Biochemist: The target is an antibiotic biosynthesis monooxygenase from Streptomyces sp. GS7, with this sequence: MQVMVRYTFRPERVDESVALLHAVHADLERARPRGQRYETCRLDGSGSFPALITSDGDPVAAPHHQLASFHRYLAALSEVCSEQPVATCVDEVGSYRPWETWA

The starting antibody Fv, numbered sequentially along each chain, is: VH: QVQLQESGPGLVKPSETLSLTCTVSGYSITNVYSWNWIRQPFGKGLEWMGYISFAGYTNFNPSLKNRVTISRDTSKNQFSLKLSSVTAADTAVYYCARDNFLTYSFYWGQGTTVTVSS VL: DIQMTQSPSSLSASVGDRVTITCRASQDIYPLLNWYQQKPGKAPKLLIYYAKNLASGVPSRFSGSGSGTDYTFTISSLQPEDIATYFCQQSYNFRFTFGGGTKLEIK

Predicted structure:
């Protein structure tokens, strides 16, 4: 099951928001929770940061929700976001892993 | 916008099963959010009973000791509560509610009163 | 389960007074706490999320603060329409629990 969450940060708060997100992803790398993918990107020119979250279990109770770094990120959202975040169900149409491909 | 409407019998006999349905309009229950049942006994506090997620996973309040079942009918955009072996202590206002995925706060239906009495 | 202890259970105040209600969580909830207003016979209405953020359309006389285990809800100048029961709800985990509520009355 995949969910995309789009975060839109105030321009002056982008660096702070990225630091919070880096902490979340650093904790994911340490904890290595099973059955989860979590990718965060920045859309060019918009200040928008989509996160694509994949879970093999209940997406509401996904492992990242228990990370202290994720709670700190959530607690900051009211101050750093210029819009309320939007969450949407998505279906994976395809995936390709170029770093593992031999030409 | 999104509207949640509870429906079901207002009177249930002791030892029977309480059954309620929440009809959701303006938003698909298979989209993000969790779909919750919360009750409030008369003059008392609120008690979260459980949810069914947009992905169909369930999670229940363990204090209800396996008496709770929550299911959904995605073709009717409805989710339902069954509470087995009811007693007078189960008399309450029952709310269905959508959990906001981003704030983890509830958007509530109107509530329906269920009385457990002979 | 995370216990939410709310105080006081009832409160009587005059129009214009500053009103303060507290919630204490049995563990750190990382300011993941919501405040609701419930008028008699009505569904609860969200006032504050993430401990301090006003929900859309909520008057600025309402505020929240706190961190760790201790949280405070304040009405800066009580109005007649603020007669209601107020309660907190932790949003830290998915076994949501609520404070016992505070019934607010006008003298």
């Amino acid at each position: 099951m995949q969910v995309m969450v789009r975060y839109t940060f105030r321009p002056e708060r982008v660096d702070e928001s990225v630091a919070l997100l880096h902490a979340v992803h650093a904790d994911l790398e340490r904890a290595r929770p099973r059955g989860q993918r979590y990718e965060t990107c920045r859309l060019d020119g918009s200040g928008s940061f989509p996160a694509l979250i994949t879970s093999d279990g209940d997406p509401v109770a996904a492992p990242h929700h228990q990370l202290a770094s994720f709670h700190r990120y959530l607690a900051a959202l009211s101050e750093v976001c210029s819009e309320q975040p939007v969450a949407t169900c998505v279906d994976e149409v395809g995936s390709y892993r170029p770093w593992e491909t031999w030409a | 916008q999104v509207q949640l409407q509870e429906s079901g019998p207002g009177l249930v006999k002791p030892s029977e099963t309480l059954s309620l349905t929440c009809t959701v309009s303006g938003y698909s229950i298979t989209n993000v959010y969790s779909w919750n049942w919360i009750r409030q006994p008369f003059g008392k506090g609120l008690e979260w009973m459980g949810y069914i997620s947009f992905a169909g996973y369930t999670n229940f309040n363990p204090s209800l000791k396996n008496r709770v079942t929550i299911s959904r009918d995605t073709s009717k955009n409805q989710f339902s509560l069954k509470l087995s072996s009811v007693t007078a202590a189960d008399t309450a206002v029952y709310y269905c509610a959508r959990d906001n995925f981003l704030t983890y706060s509830f958007y509530w239906g109107q509530g329906t009163t269920v009385t457990v009495s002979s | 389960d995370i216990q939410m202890t709310q105080s006081p259970s009832s409160l009587s105040a005059s129009v214009g007074d500053r009103v303060t209600i507290t919630c204490r969580a049995s563990q750190d909830i990382y300011p993941l706490l919501n405040w609701y207003q419930q008028k008699p016979g009505k569904a609860p209405k969200l006032l504050i999320y993430y401990a301090k953020n006003l929900a859309s359309g909520v008057p600025s006389r309402f505020s929240g603060s706190g961190s760790g285990t201790d949280y405070t809800f304040t009405i800066s100048s009580l109005q007649p329409e603020d007669i209601a029961t107020y309660f907190c709800q932790q949003s830290y985990n998915f076994r949501f629990t609520f404070g016992g509520g505070t019934k607010l009355e006008i003298k």

Structural biologist: All structures and binding effects here are computed predictions, not experimental measurements.

Biochemist: Heavy V32 in CDR-H1 rests on the target's strand residues V3, A87, T88 and C89, and heavy F54 in CDR-H2 covers M1, V3, P59, V60 and C89. How does heavy V32F/F54V compare with the start in affinity?

Structural biologist: It is predicted to fall far short. No reliable pose emerges, so I can only infer that the phenylalanine crowds the strands, the valine leaves a hydrophobic patch uncovered, or both.

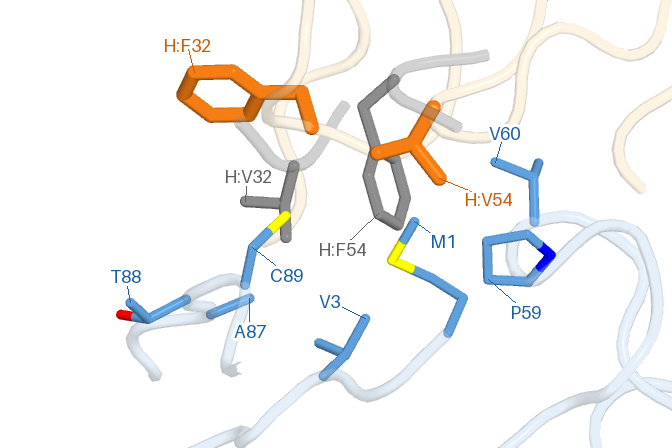
Heavy V32F/F54V laid onto the starting pose near target V3, P59, V60 and C89, with old side chains gray, new ones orange and target residues blue. Here and below, any dashes link polar atoms that lie close in one sampled model; some don't hold up in repeat predictions, and the text doesn't count them.

Biochemist: Heavy Y51 hydrogen-bonds to target D58 and touches V60. Heavy Y57 bonds to the D56 backbone and lies along G57 to P59, while light Y50 meets L74. Good or bad for binding: heavy Y51V/Y57G with light Y50Q?

Structural biologist: Very bad, by prediction, and the pose is again uncertain. Removing three aromatic rings probably sacrifices too much packing and hydrogen bonding.

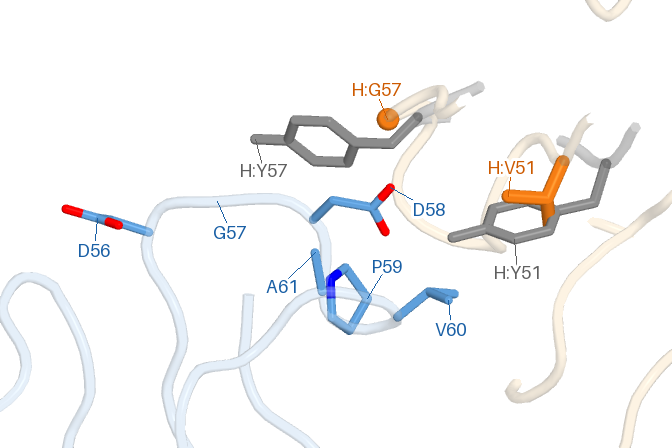
Heavy Y51V/Y57G beside the target loop from D56 to A61.

Biochemist: Heavy A55 touches target M1 and P59, and heavy Y104 in CDR-H3 hydrogen-bonds to H65. What would you anticipate from heavy A55W/Y104P?

Structural biologist: A decline in predicted binding. The tryptophan adds C89 to its neighbours, but the proline holds no lasting contact. It cannot make the H65 bond and may distort CDR-H3, though either substitution could be responsible.

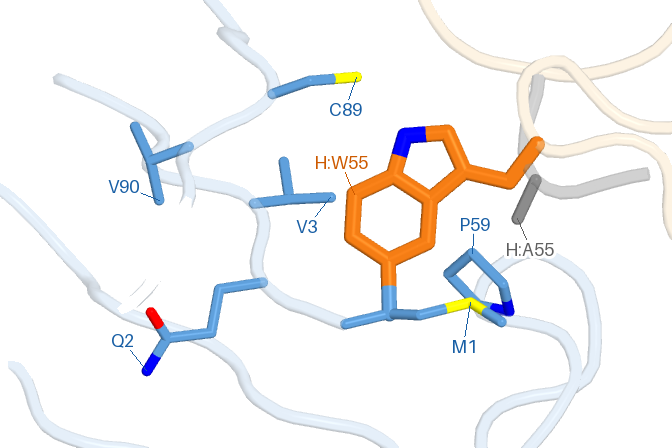
Heavy A55W near target M1, P59 and C89.

Biochemist: Light L32 in CDR-L1 and light Y92 in CDR-L3 both lean on the target's helical H71. In what direction, if any, would light L32V/Y92L move binding?

Structural biologist: Upward in the model, making this the working design. Both smaller residues still reach H71, heavy Y104 now joins them, and heavy S53 meets V60. Less bulk around H71 may let the antibody settle more snugly.

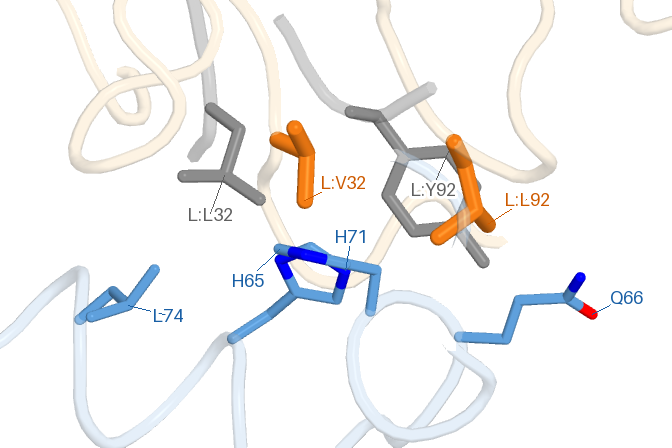
Light L32V/Y92L near target Q66 and H71.

Biochemist: Heavy N31 grazes target T88 and C89, heavy L102 sits on P85, and heavy Y104 bonds to H65 while contacting H71 and L74. How does heavy N31T/L102Y/Y104H affect the thermodynamic favourability of binding?

Structural biologist: It is predicted to go down, so the working design stands. T31 just brushes C89, and Y102 reaches L77 as well as P85. H104 loses the H65 bond and hardly meets H71 or L74. That loss may matter, as may a tyrosine hydroxyl among nonpolar residues.

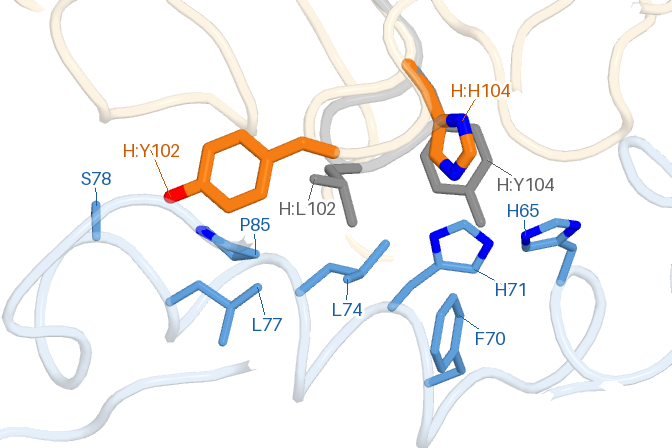
Heavy L102Y/Y104H near target H65, H71, L74, L77 and P85.

Biochemist: Heavy L102 and Y104 therefore keep those contacts, while light F96 has no stable contact with the target. How does heavy L102F/Y104V with light F96Y compare with the working design?

Structural biologist: It outperforms it in the predictions and replaces it. F102 spreads across target V5, Y7, P85 and A87, whereas V104 only skims L74 and light Y96 stays uninvolved. Heavy F101 trades A87 for V60, and heavy V32 and F54 lose C89 and V60, respectively. The phenyl ring's fit on the hydrophobic strands plausibly outweighs the losses, including the H65 bond.

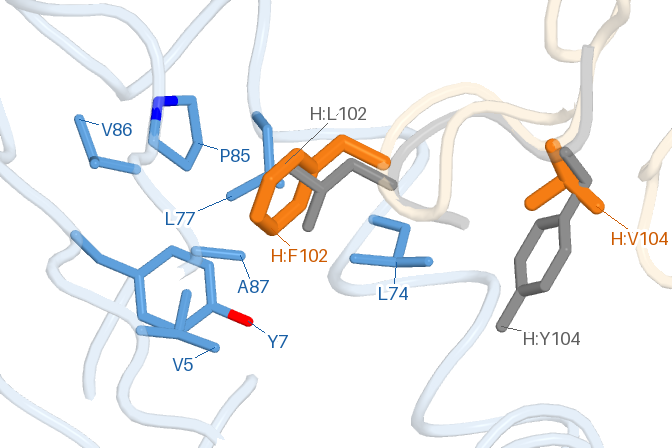
Heavy L102F/Y104V near target V5, Y7, L74, P85 and A87.

Biochemist: Heavy Y51 bonds to target D58 and packs against V60, and heavy Y57 lines G57 to P59. Is heavy Y51R/Y57L good or bad for binding?

Structural biologist: Bad, according to the model, and it is dropped. Despite its charge, R51 forms no salt bridge with D58 and scarcely touches the loop. L57 misses P59, as does heavy A55 now, and heavy S34 loses V60. This loop seems to suit flat rings better.

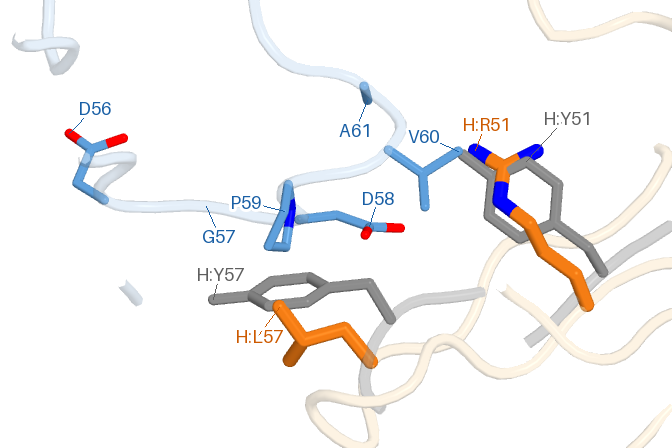
Heavy Y51R/Y57L beside target G57, D58, P59 and V60.

Biochemist: Heavy F101 rests on target V60, and light N93 brushes Q66. What outcome would you expect from heavy F101L with light N93K?

Structural biologist: A predicted improvement, and both are carried forward. L101 only grazes L74 and A87, and K93 only grazes Q66, so their own contacts explain little. Elsewhere, heavy F54 regains V60, light Y30 reaches L67, and the light L92 backbone bonds to Q66, although light F94 leaves V60. The benefit may come from that resettling.

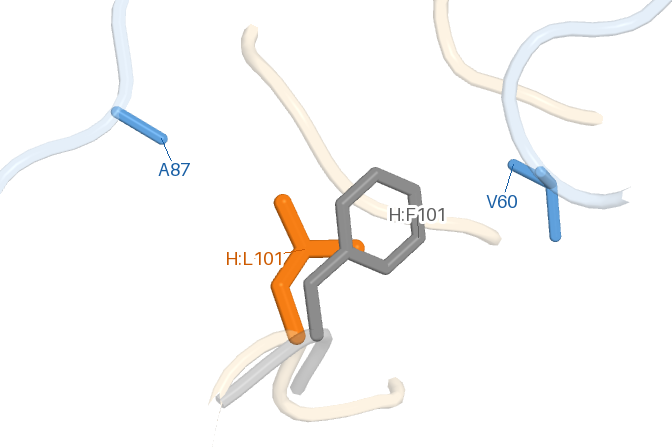
Heavy F101L near target V60 and A87.

Biochemist: Heavy V104 skims target L74, light P31 has no persistent contact, and light N53 in CDR-L2 bonds to the A75 backbone. Which way would heavy V104Y with light P31A/N53K move binding?

Structural biologist: Predicted binding stays about level, so none is kept. Y104 recovers H65, H71 and L74, K53 keeps the A75 bond and adds a salt bridge to E79, and A31 stays clear. Heavy L101 gains V60, but light Y30 loses H71. That loss may offset the gains, and an exposed salt bridge often adds little.

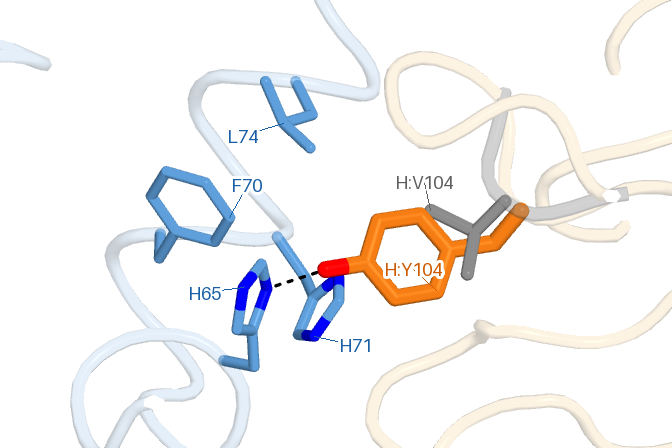
Heavy V104Y near target H65, H71 and L74.

Biochemist: Heavy D99 grazes target V60, heavy F102 covers V5, Y7, P85 and A87, and light L92 bonds to Q66 through its backbone. What does heavy D99Y/F102L with light L92Y do to the favourability of binding?

Structural biologist: It is essentially unaffected in the model, and the working design stays. Y99 has no regular contact, L102 keeps only V5 and P85, and light Y30 loses L67 and H71. Possibly compensating, Y92 adds a second bond to Q66 and meets H71, light N53 bonds to S78, and heavy L101 reaches V60.

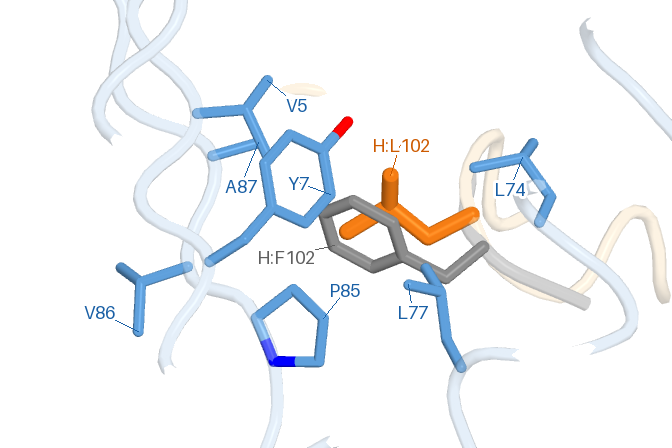
Heavy F102L near target V5, Y7, P85 and A87.

Biochemist: Heavy S34 in CDR-H1 lies against target V60, and heavy V104 is barely in reach of L74. How does heavy S34A/V104Y compare in affinity?

Structural biologist: It falls short of the working design in the predictions. A34 still touches V60 and Y104 again engages H65, H71 and L74, but light Y30 loses L67 and light L92 loses its Q66 bond. Perhaps the serine hydroxyl helps position the binding loops, though the contacts don't show that.

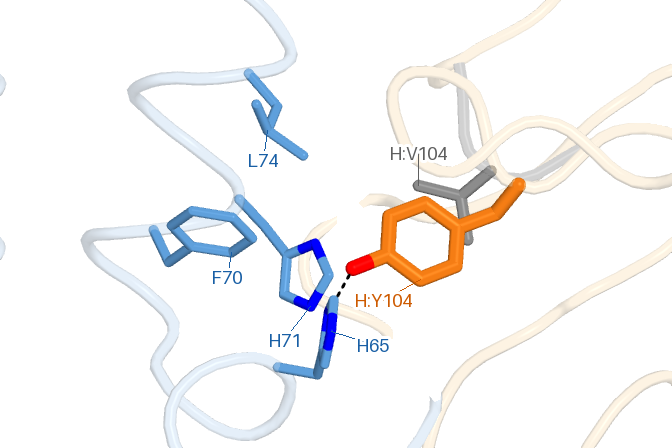
Heavy V104Y alongside target H65, F70, H71 and L74.

Biochemist: Heavy D99 and V104 make only glancing contact, with target V60 and L74 respectively, and light F94 rests on A61. Good or bad: heavy D99M/V104Y with light F94L?

Structural biologist: Good, by prediction, and it becomes the working design. Y104 bonds to H65 and packs against H71 and L74, and heavy L101 gains V60. Neither M99 nor L94 contacts the target consistently. Removing a charge near hydrophobic V60 may help. V104Y has now accompanied level, poorer and better results, so its partners appear to matter.

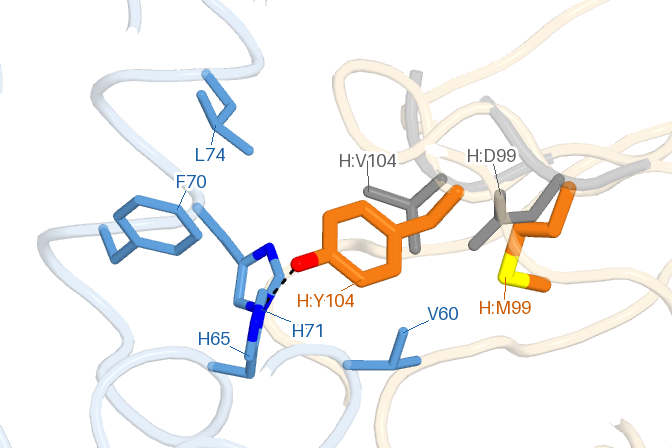
Heavy D99M/V104Y near target V60, H65, H71 and L74.

Biochemist: Heavy Y57 lies along target G57, D58 and P59, and heavy N59 just reaches D58. What would you anticipate from heavy Y57W/N59Q?

Structural biologist: Essentially no change in predicted binding, so neither is adopted. W57 covers the same three residues, and Q59 hydrogen-bonds to D58. Another flat ring seems acceptable, and the new bond may merely replace one to water.

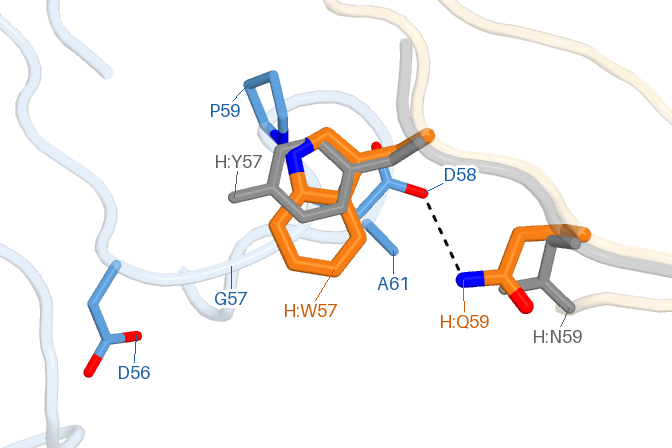
Heavy Y57W/N59Q beside target G57, D58 and P59.

Biochemist: Heavy F54 covers target V3, P59, V60 and C89. Light Y50 bonds to H71 and packs against it, L74 and A75. Where would heavy F54Y with light Y50W move binding?

Structural biologist: It stays roughly put in the model, as does the working design. Y54 adds M1, and W50 keeps the packing without the bond. Light P31 gains H71, while light N53 bonds to S78 and heavy Y104 to the H65 backbone. However, light Y30 loses L67, A68 and H71, so the changes probably cancel.

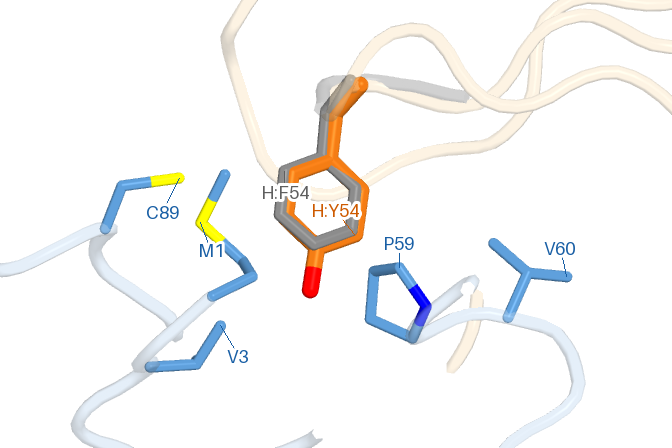
Heavy F54Y near target M1, V3, P59, V60 and C89.

Biochemist: Heavy S34 touches target V60, heavy F102 spans V5, Y7 and P85 to A87, and the light L92 backbone bonds to Q66. How is binding favourability affected by heavy S34A/F102L with light L92K?

Structural biologist: It is computed to go down. A34 keeps V60, but L102 retains only P85, K92 loses the Q66 bond, and heavy F54 slips off V60. Thinner hydrophobic packing is a likely contributor, although F102L was tolerated with other partners and S34A remains a suspect.

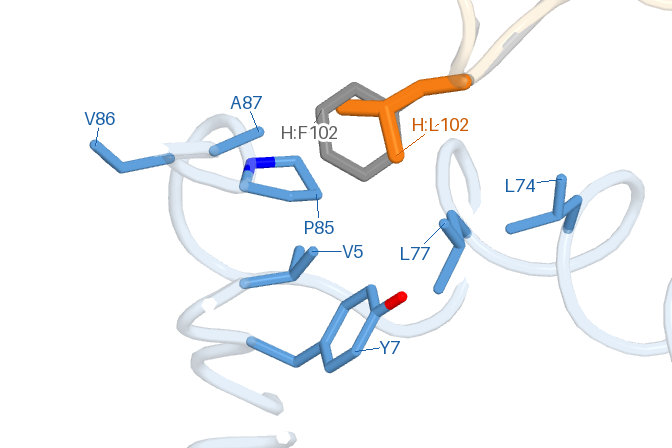
Heavy F102L against target V5, Y7, P85, V86 and A87.

Biochemist: Which design comes out best overall?

Structural biologist: The working design, carrying heavy D99M/F101L/L102F and light L32V/Y92L/N93K/F94L/F96Y, with heavy Y104 restored. It is predicted to bind far better than the start, with a confidently modelled interface: VH: QVQLQESGPGLVKPSETLSLTCTVSGYSITNVYSWNWIRQPFGKGLEWMGYISFAGYTNFNPSLKNRVTISRDTSKNQFSLKLSSVTAADTAVYYCARMNLFTYSFYWGQGTTVTVSS VL: DIQMTQSPSSLSASVGDRVTITCRASQDIYPVLNWYQQKPGKAPKLLIYYAKNLASGVPSRFSGSGSGTDYTFTISSLQPEDIATYFCQQSLKLRYTFGGGTKLEIK

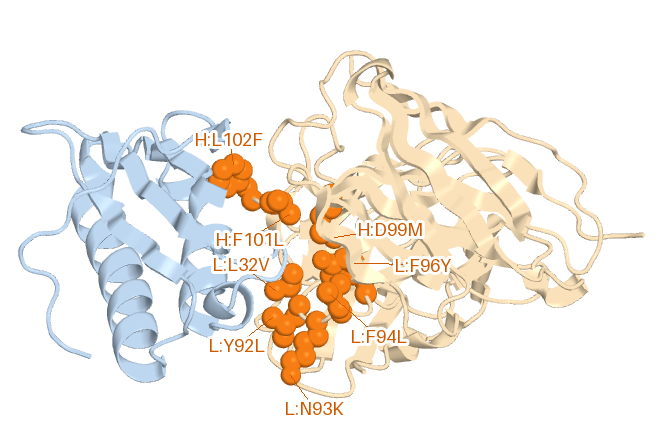
The final complex, with the target pale blue, the binder pale orange and side chains that differ from the start as orange spheres.

Biochemist: What does this target want from a binder?

Structural biologist: The predictions favor hydrophobic cover for its strands: phenylalanine at heavy 102 over V5, Y7 and P85 to A87, a compact valine at heavy 32, and an aromatic at heavy 54 spanning V3, P59, V60 and C89. Along the D56 to V60 loop, they favor tyrosine at heavy 51, bonding to D58, and tyrosine or tryptophan at heavy 57.

Around H71, they favor aromatics at light 30 and 50, modest aliphatic residues at light 32 and 92, and a backbone bond from light 92 to Q66. Heavy Y104 bridges H65, H71 and L74, but its predicted value depends on the accompanying substitutions.

They argue against stripping rings from CDR-H2, and more tentatively against alanine at heavy 34 and proline or histidine at heavy 104. Added salt bridges or hydrogen bonds do not guarantee a predicted gain. Because every variant combines substitutions, each single-position preference remains an inference.